# Swaps in a nanobody against dUTP diphosphatase

The starting design was a nanobody (VHH) that lay across strands and loops of its target, dUTP diphosphatase, using its CDRs and part of its framework.

Target sequence: MADEAIYVHLLGSWAIMPQQQGFSNLYVLFSPENFVIPPRGVLLVSLQLSMDIPQGYLGRLFSLSDMNVRGVFVGAQDIQPSTWWEMSVVLFNHSDEFFYGFRGQPVACLLLERVIYPCLHRASLV

Starting design: QVQLQESGGGLVQAGGSLRLSCTTSGLTSSIGVISWFRQAPGEEREFVGAILLSTGSTDYADSVKGRFTISRDNAKNTFYLQMNSLKTEDTAVYYCAAYEKDSSGIYRAGSYWGQGTQVTVSS

Predicted complex (target, then binder):
Amino acid sequence: MADEAIYVHLLGSWAIMPQQQGFSNLYVLFSPENFVIPPRGVLLVSLQLSMDIPQGYLGRLFSLSDMNVRGVFVGAQDIQPSTWWEMSVVLFNHSDEFFYGFRGQPVACLLLERVIYPCLHRASLV
Amino acid sequence: QVQLQESGGGLVQAGGSLRLSCTTSGLTSSIGVISWFRQAPGEEREFVGAILLSTGSTDYADSVKGRFTISRDNAKNTFYLQMNSLKTEDTAVYYCAAYEKDSSGIYRAGSYWGQGTQVTVSS
């Protein structure tokens, strides 16, 4: 409990360390490279890092509001404990304009939540 | 593999014009966007403009809108950046990039880049 941490492995030289927002459960993720999303296009941004979250938690990706007002949002994605592979963010451009992103631009927010795994039981009929 | 080579850079006086070329080899139907970026010394790469190959739709950075035009020579797989009314602030290394989409239509950041060509605008 007191020693819980997220272990970040930078997998490429351009990877950017996520930024925790204060002492919260929110972590901003940054693009390691410039990108262009065409009108109505879908782009996958490889973050060049992995995040190992503590057991008993789930990570969820959320869109950034300043990108949402420009028509760009993040595809739903979760992060399980003991995930060792590279993280990617899927960006959807629902506008009729190109969207340009620069290296170091925030592209998603990770929310960390404590979760439980209850068993399923069939309820008794009357 | 897709390869990009920029050419046509050089020294030009302010108010002048220059046309850059981006010659592509190995260009496949999976390439959906060609874009131009520039980088001045000590600065980050800056978006200049892009063209969507399926429709010919273009977009430009505000700093170059009305002065720069992207076009394509379909017969030679060459893309052009026509730069008019050049300013000293346009001095930079200019790069072209190609953005590939997979079989599901998803693009990837960091697709293909050329080596760049220097444009110097003197007063």
């Amino acid at each position: 409990m007191a020693d819980e941490a997220i272990y970040v492995h930078l997998l490429g030289s351009w990877a950017i360390m996520p930024q925790q927002q204060g002492f919260s459960n929110l972590y901003v993720l940054f693009s390691p490279e410039n990108f262009v999303i065409p009108p109505r296009g879908v782009l996958l941004v490889s973050l060049q890092l992995s995040m190992d979250i503590p057991q008993g938690y789930l990570g969820r990706l959320f869109s950034l509001s300043d990108m949402n007002v420009r028509g760009v949002f993040v595809g739903a994605q979760d992060i399980q404990p003991s995930t060792w592979w590279e993280m990617s963010v899927v960006l959807f451009n629902h506008s009729d304009e190109f969207f340009y992103g620069f290296r170091g631009q925030p592209v998603a927010c990770l929310l960390l939540e404590r979760v439980i795994y209850p068993c399923l039981h069939r309820a008794s009929l009357v | 593999q897709v390869q990009l080579q920029e050419s046509g850079g050089g020294l030009v006086q302010a108010g002048g014009s220059l046309r850059l070329s981006c010659t592509t080899s190995g260009l496949t139907s999976s390439i959906g966007v060609i874009s131009w970026f520039r980088q001045a010394p000590g600065e980050e790469r800056e978006f200049v403009g892009a063209i969507l190959l399926s429709t010919g739709s273009t977009d430009y950075a505000d700093s170059v809108k009305g002065r720069f035009t992207i076009s394509r020579d379909n017969a030679k797989n060459t893309f052009y950046l026509q730069m008019n009314s050049l300013k000293t602030e346009d001095t930079a290394v200019y790069y072209c990039a190609a953005y590939e989409k997979d079989s599901s239509g998803i693009y990837r950041a960091g697709s293909y880049w050329g080596q760049g060509t220097q444009v110097t605008v003197s007063s």

Numbering is sequential along each chain, not by an antibody scheme. The structures were modelled rather than measured, so every effect on binding is a prediction.

The binder's CDR3 ran along a target strand, making backbone-to-backbone hydrogen bonds from Y107 to target V42 and L44, and from A109 to target L44. Binder I106, Y107 and A109 gathered around target L43, while binder Y99 rested on target F35 and V36. In CDR2, A50, L52 and D59 met target F98. Binder V33 touched target P38, and framework residues F37 and F47 leaned on target V36.

## R to G at position 108

Introducing this swap into the binder lowered its predicted affinity relative to the starting design, the first incumbent. Arginine and glycine alike only grazed target L43 and L44. Elsewhere, binder D59 gained a hydrogen bond to the target F98 backbone but approached the like charge of target E97. Glycine may have loosened the strand-pairing stretch of CDR3.

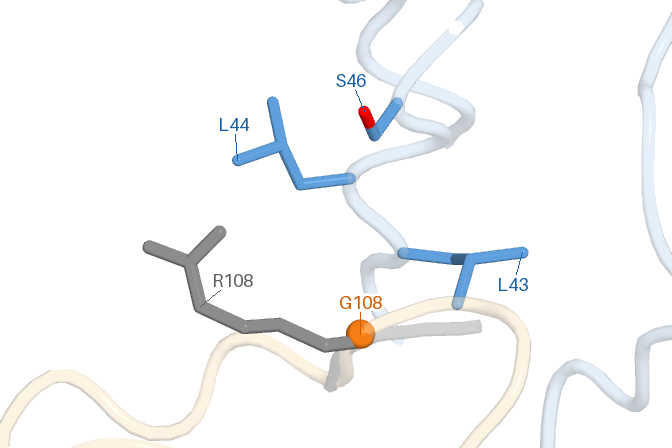
R to G at position 108, with the old side chain gray, the new residue orange and target L43, L44 and S46 blue. These views use one predicted model apiece and draw its polar contacts as dashes; the text goes by what most predictions agree on, which may be fewer bonds.

## S to Q at position 35

What this CDR1 swap did to modelled binding was weaken it. Both residues merely brushed target V36. Binder D59 gained packing and a hydrogen bond with target Y100, but binder F37 left target N34 and V36, and binder A50 left target F98. The longer glutamine probably disturbed its neighbours.

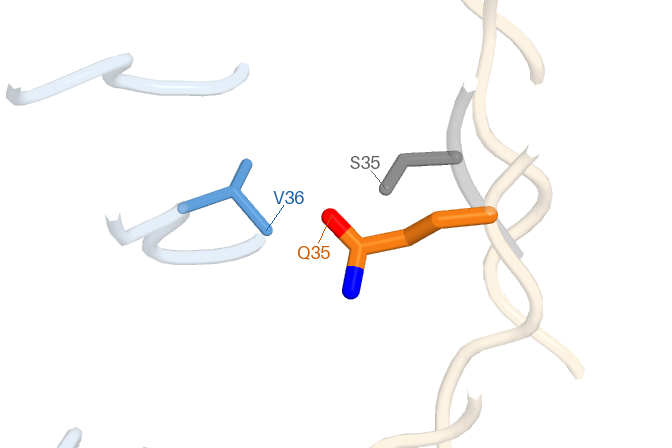
S to Q at position 35, beside target V36.

## Y to W at position 99, I to F at 106, Y to V at 107, R to E at 108

Predicted affinity after these CDR3 swaps was greatly reduced, and the variant could not be placed reliably. The side chains that had covered target F35, V36, P38, V42 and L43 changed together, so no single swap could be blamed.

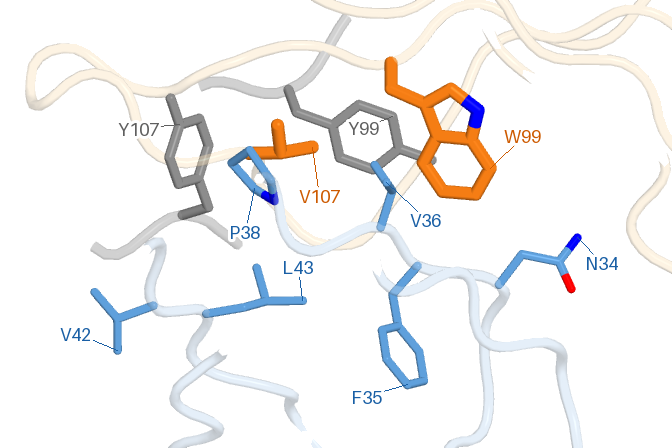
Y to V at position 107 and Y to W at 99, with target F35, V36, P38 and L43.

## S to N at position 57, T to I at 58, G to D at 105, A to L at 109

Introducing these swaps sharply lowered expected affinity and left the binding mode uncertain. Of the replaced residues, only A109 had made substantial contact, packing against target E33 and L43. Leucine may have crowded that spot, though it was not tested alone.

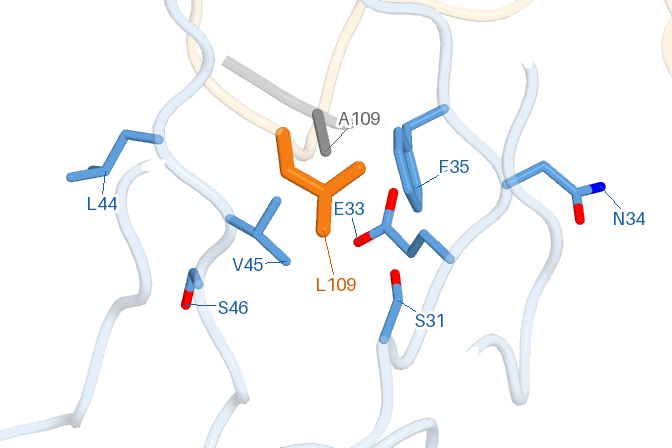
A to L at position 109, near target E33, L44 and V45.

## T to S at position 58, D to R at 59, I to T at 106, Y to D at 107

Together, these swaps weakened computed binding severely, and no dependable pose emerged. Polar residues replaced those covering the hydrophobic target P38, V42 and L43, and the charge beside target F98 was reversed. Either change could have contributed.

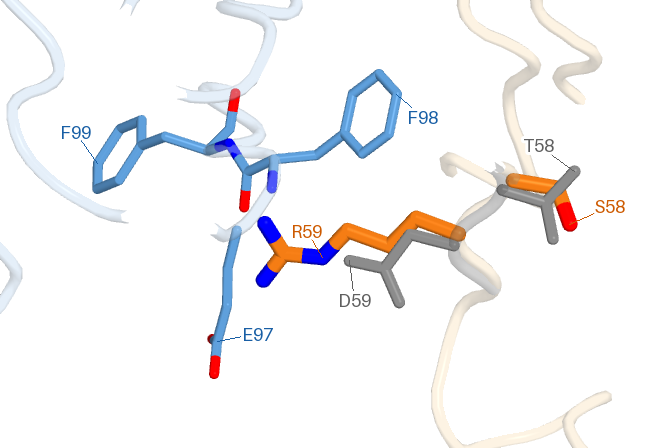
D to R at position 59 and T to S at 58, laid onto the incumbent's pose beside target E97, F98 and F99.

## A to W at position 109

Predicted affinity after this swap was much reduced. Alanine had fitted against target E33 and L43 while its backbone bonded to target L44. The variant had no convincing placement, suggesting that an indole was too bulky so close to the paired strand.

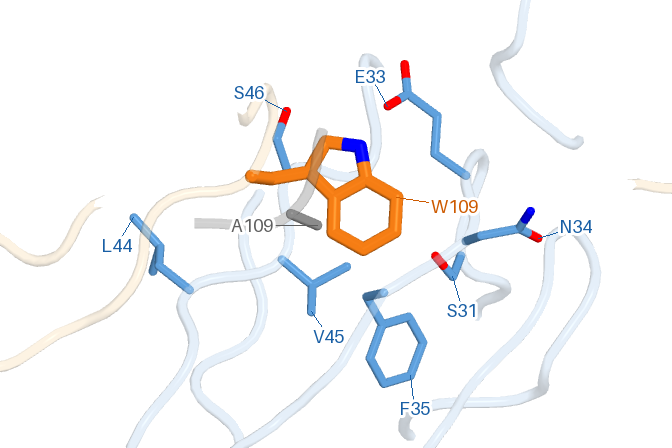
A to W at position 109, near target E33, F35 and L44.

## A to F at position 50

Introducing phenylalanine here cut modelled affinity steeply. The CDR2 alanine had sat directly against target F98, whereas the variant's position was unresolved. There was probably no room for another ring.

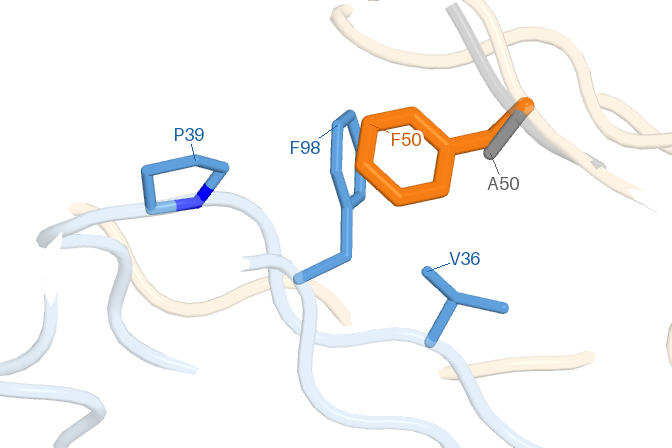
A to F at position 50, overlaid on the incumbent's pose with target V36, P39 and F98.

## I to F at position 106, Y to S at 107, A to W at 109, G to T at 110

What this set did to predicted binding was weaken it greatly. It rewrote the segment lying along target V42 to L44 and yielded no trustworthy pose. Tryptophan at 109 had already been damaging alone, but the other swaps' shares were unknown.

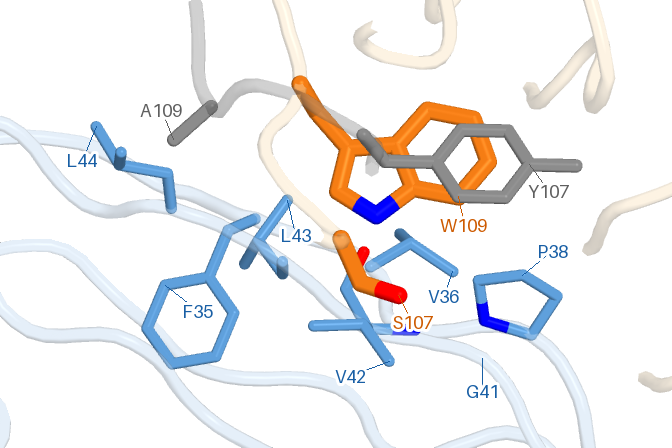
A to W at position 109 and Y to S at 107, laid onto the incumbent's pose near target P38, V42, L43 and L44.

## Y to Q at position 107

Expected affinity after this swap fell a long way, and the complex could not be modelled with confidence. Tyrosine had lain against target P38 and L43. Glutamine could in principle make the same backbone hydrogen bonds, so the loss pointed to the ring's packing on those nonpolar residues.

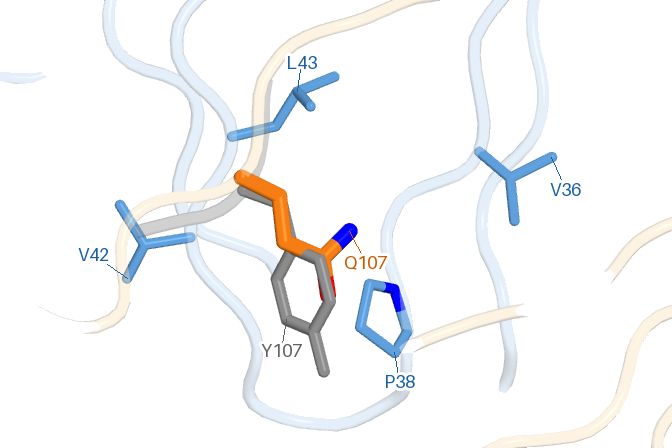
Y to Q at position 107, with target P38, V42 and L43.

## R to P at position 108

Introducing proline greatly lowered predicted affinity, leaving no reliable pose. Arginine had only skimmed target L43 and L44, but both its neighbours bonded to the target backbone. Proline likely distorted that pairing. With the glycine result, this suggested that backbone shape mattered here.

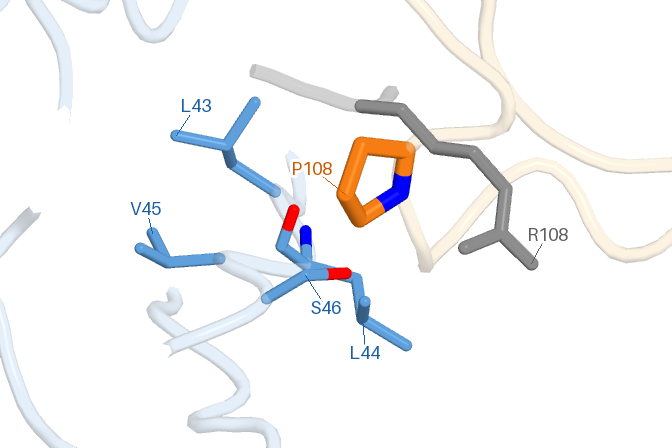
R to P at position 108, overlaid on the incumbent's pose along target L43 to S46.

## D to V at position 59

This swap weakened computed binding drastically. Aspartate had packed against target F98, and the variant could not be placed with certainty. Branched, nonpolar valine may have fitted poorly, and it could not offer the side-chain hydrogen bonds that aspartate made in some other variants.

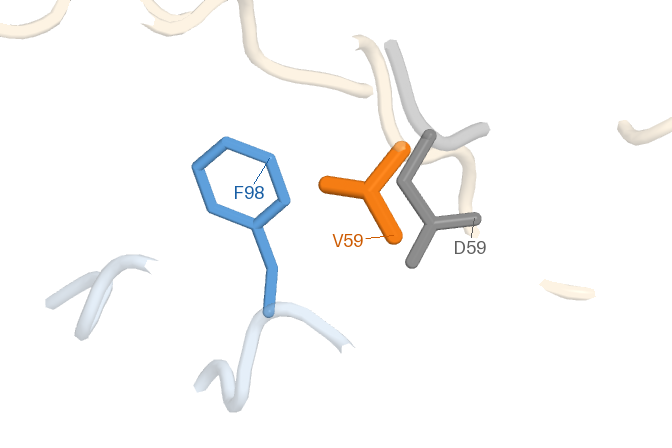
D to V at position 59, beside target F98.

## Y to I at position 99

Predicted affinity after this swap improved, and the variant became the incumbent. Tyrosine had contacted target F35 and V36, while isoleucine kept only V36. The contacts did not explain the gain, though a wholly nonpolar side chain may have suited this hydrophobic patch.

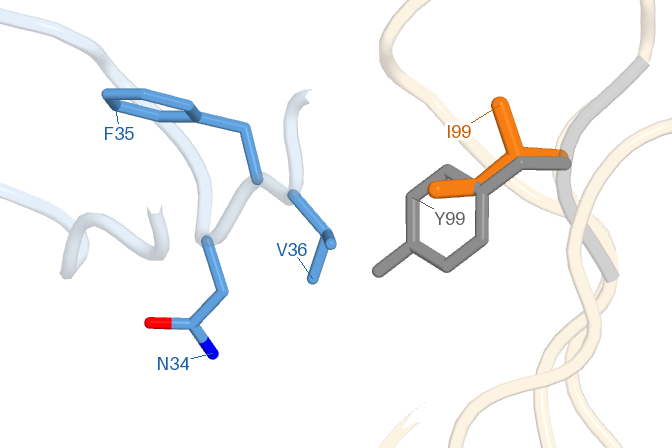
Y to I at position 99, with target N34, F35 and V36.

## D to E at position 59

Introducing glutamate into the new incumbent lowered its modelled affinity. The longer side chain kept the packing on target F98 and bonded to its backbone, but also pressed against the negative target E97. Binder L52 lost target F98. Charge repulsion and lost packing plausibly outweighed the new hydrogen bond.

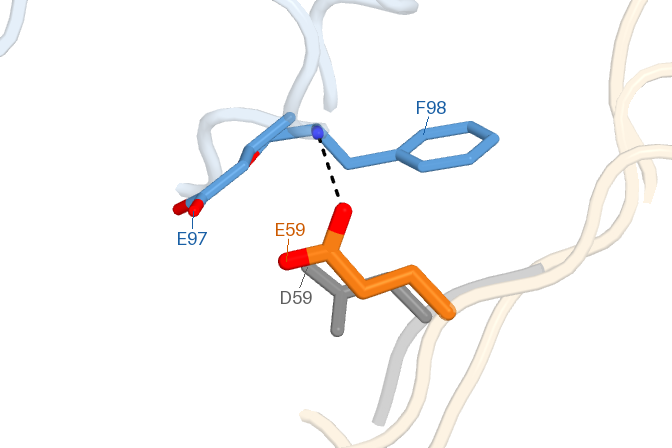
D to E at position 59, beside target E97 and F98.

## A to S at position 50

What this swap did to predicted binding was strengthen it, and it was carried forward with I99. Serine stayed against target F98 and added a hydrogen bond to target Y100, as did binder D59. Binder I106 gained packing along target L43 and L44, while binder F37, F47 and A109 lost theirs on target N34, V36 and L43, respectively. Serine was apparently small enough to fit while giving the tyrosine a polar partner.

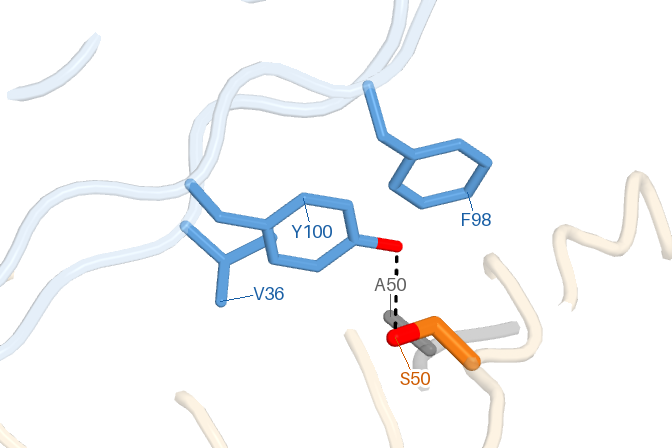
A to S at position 50, with target V36, F98 and Y100.

## S to A at position 50, T to D at 55, I to F at 99, Y to W at 107

Computed affinity after these swaps improved, making this variant the incumbent. Binder F99 reached target N34 and F35 as well as V36. Binder W107 kept tyrosine's packing and backbone bonds and also covered target V42. Restored A50 still met target F98 but gave up the bond to target Y100, and position 55 had no consistent contact before or after.

Elsewhere, binder V33 replaced L52 against target F98, binder R45 reached target F102, and binder D59 moved its hydrogen bond from target Y100 to the F98 backbone. Broader aromatic packing was a plausible cause of the gain, but no swap was isolated.

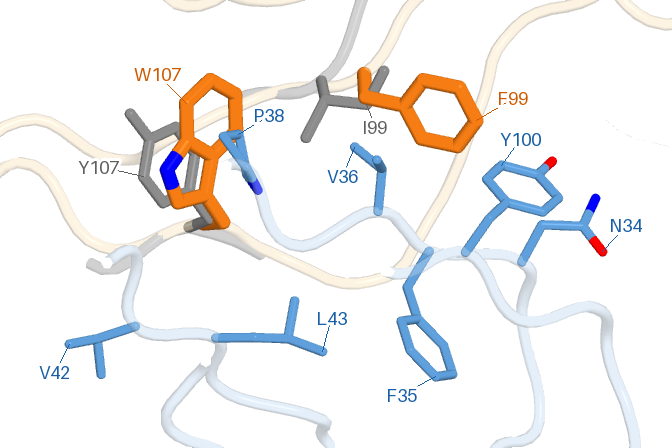
Y to W at position 107 and I to F at 99, with target N34, F35, V36, P38, V42 and L43.

## V to I at position 33

Introducing isoleucine into CDR1 lowered predicted affinity, so the incumbent stayed. Valine had touched target V36 and F98, whereas isoleucine met target P38 instead. Its extra carbon may have prevented the same snug fit.

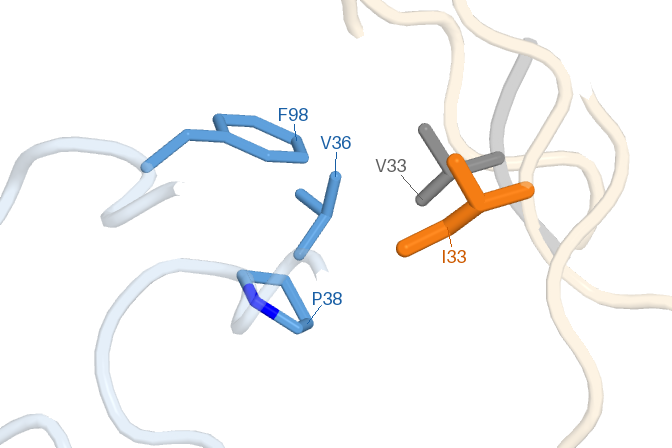
V to I at position 33, with target V36, P38 and F98.

## Final design: T to D at position 55, Y to F at 99, Y to W at 107

The best design overall carried these net swaps. It had a confidently modelled interface and was predicted to bind far better than the start.

Final sequence: QVQLQESGGGLVQAGGSLRLSCTTSGLTSSIGVISWFRQAPGEEREFVGAILLSDGSTDYADSVKGRFTISRDNAKNTFYLQMNSLKTEDTAVYYCAAFEKDSSGIWRAGSYWGQGTQVTVSS

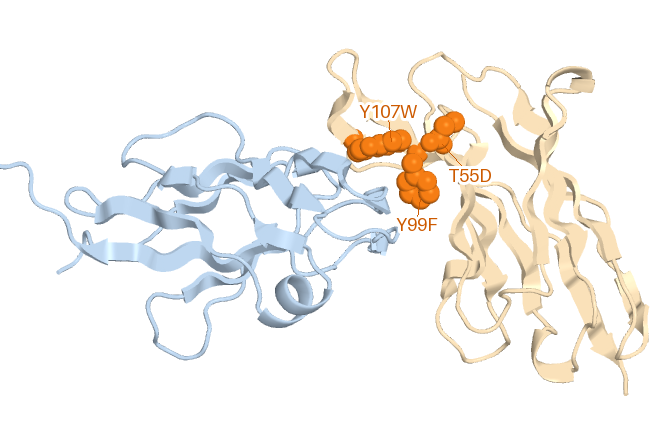
The whole final complex, with the target pale blue, the binder pale orange and the side chains that differ from the start as orange spheres.

## What the predictions favored

The predictions favored a CDR3 paired with the target backbone, in the end through binder positions 107, 109 and 110 against target V42, L44 and N34. Position 107 called for a large aromatic over target P38 and L43, with hydrophobic I106 beside it. Position 99 suited a nonpolar residue, isoleucine or phenylalanine, against target V36.

Around target F98, the preferred binder residues were compact: valine at 33, aspartate at 59, and serine or alanine at 50, with serine ahead in the direct comparison. Framework F37, R45 and W113 completed the final interface on target F102.

The changes to avoid, on these predictions, were bulk at binder positions 50 and 109, loss of the ring at 107, glycine or proline at 108, and longer side chains at 33 and 35. At 59, both valine and a longer acid reaching toward target E97 were disfavored.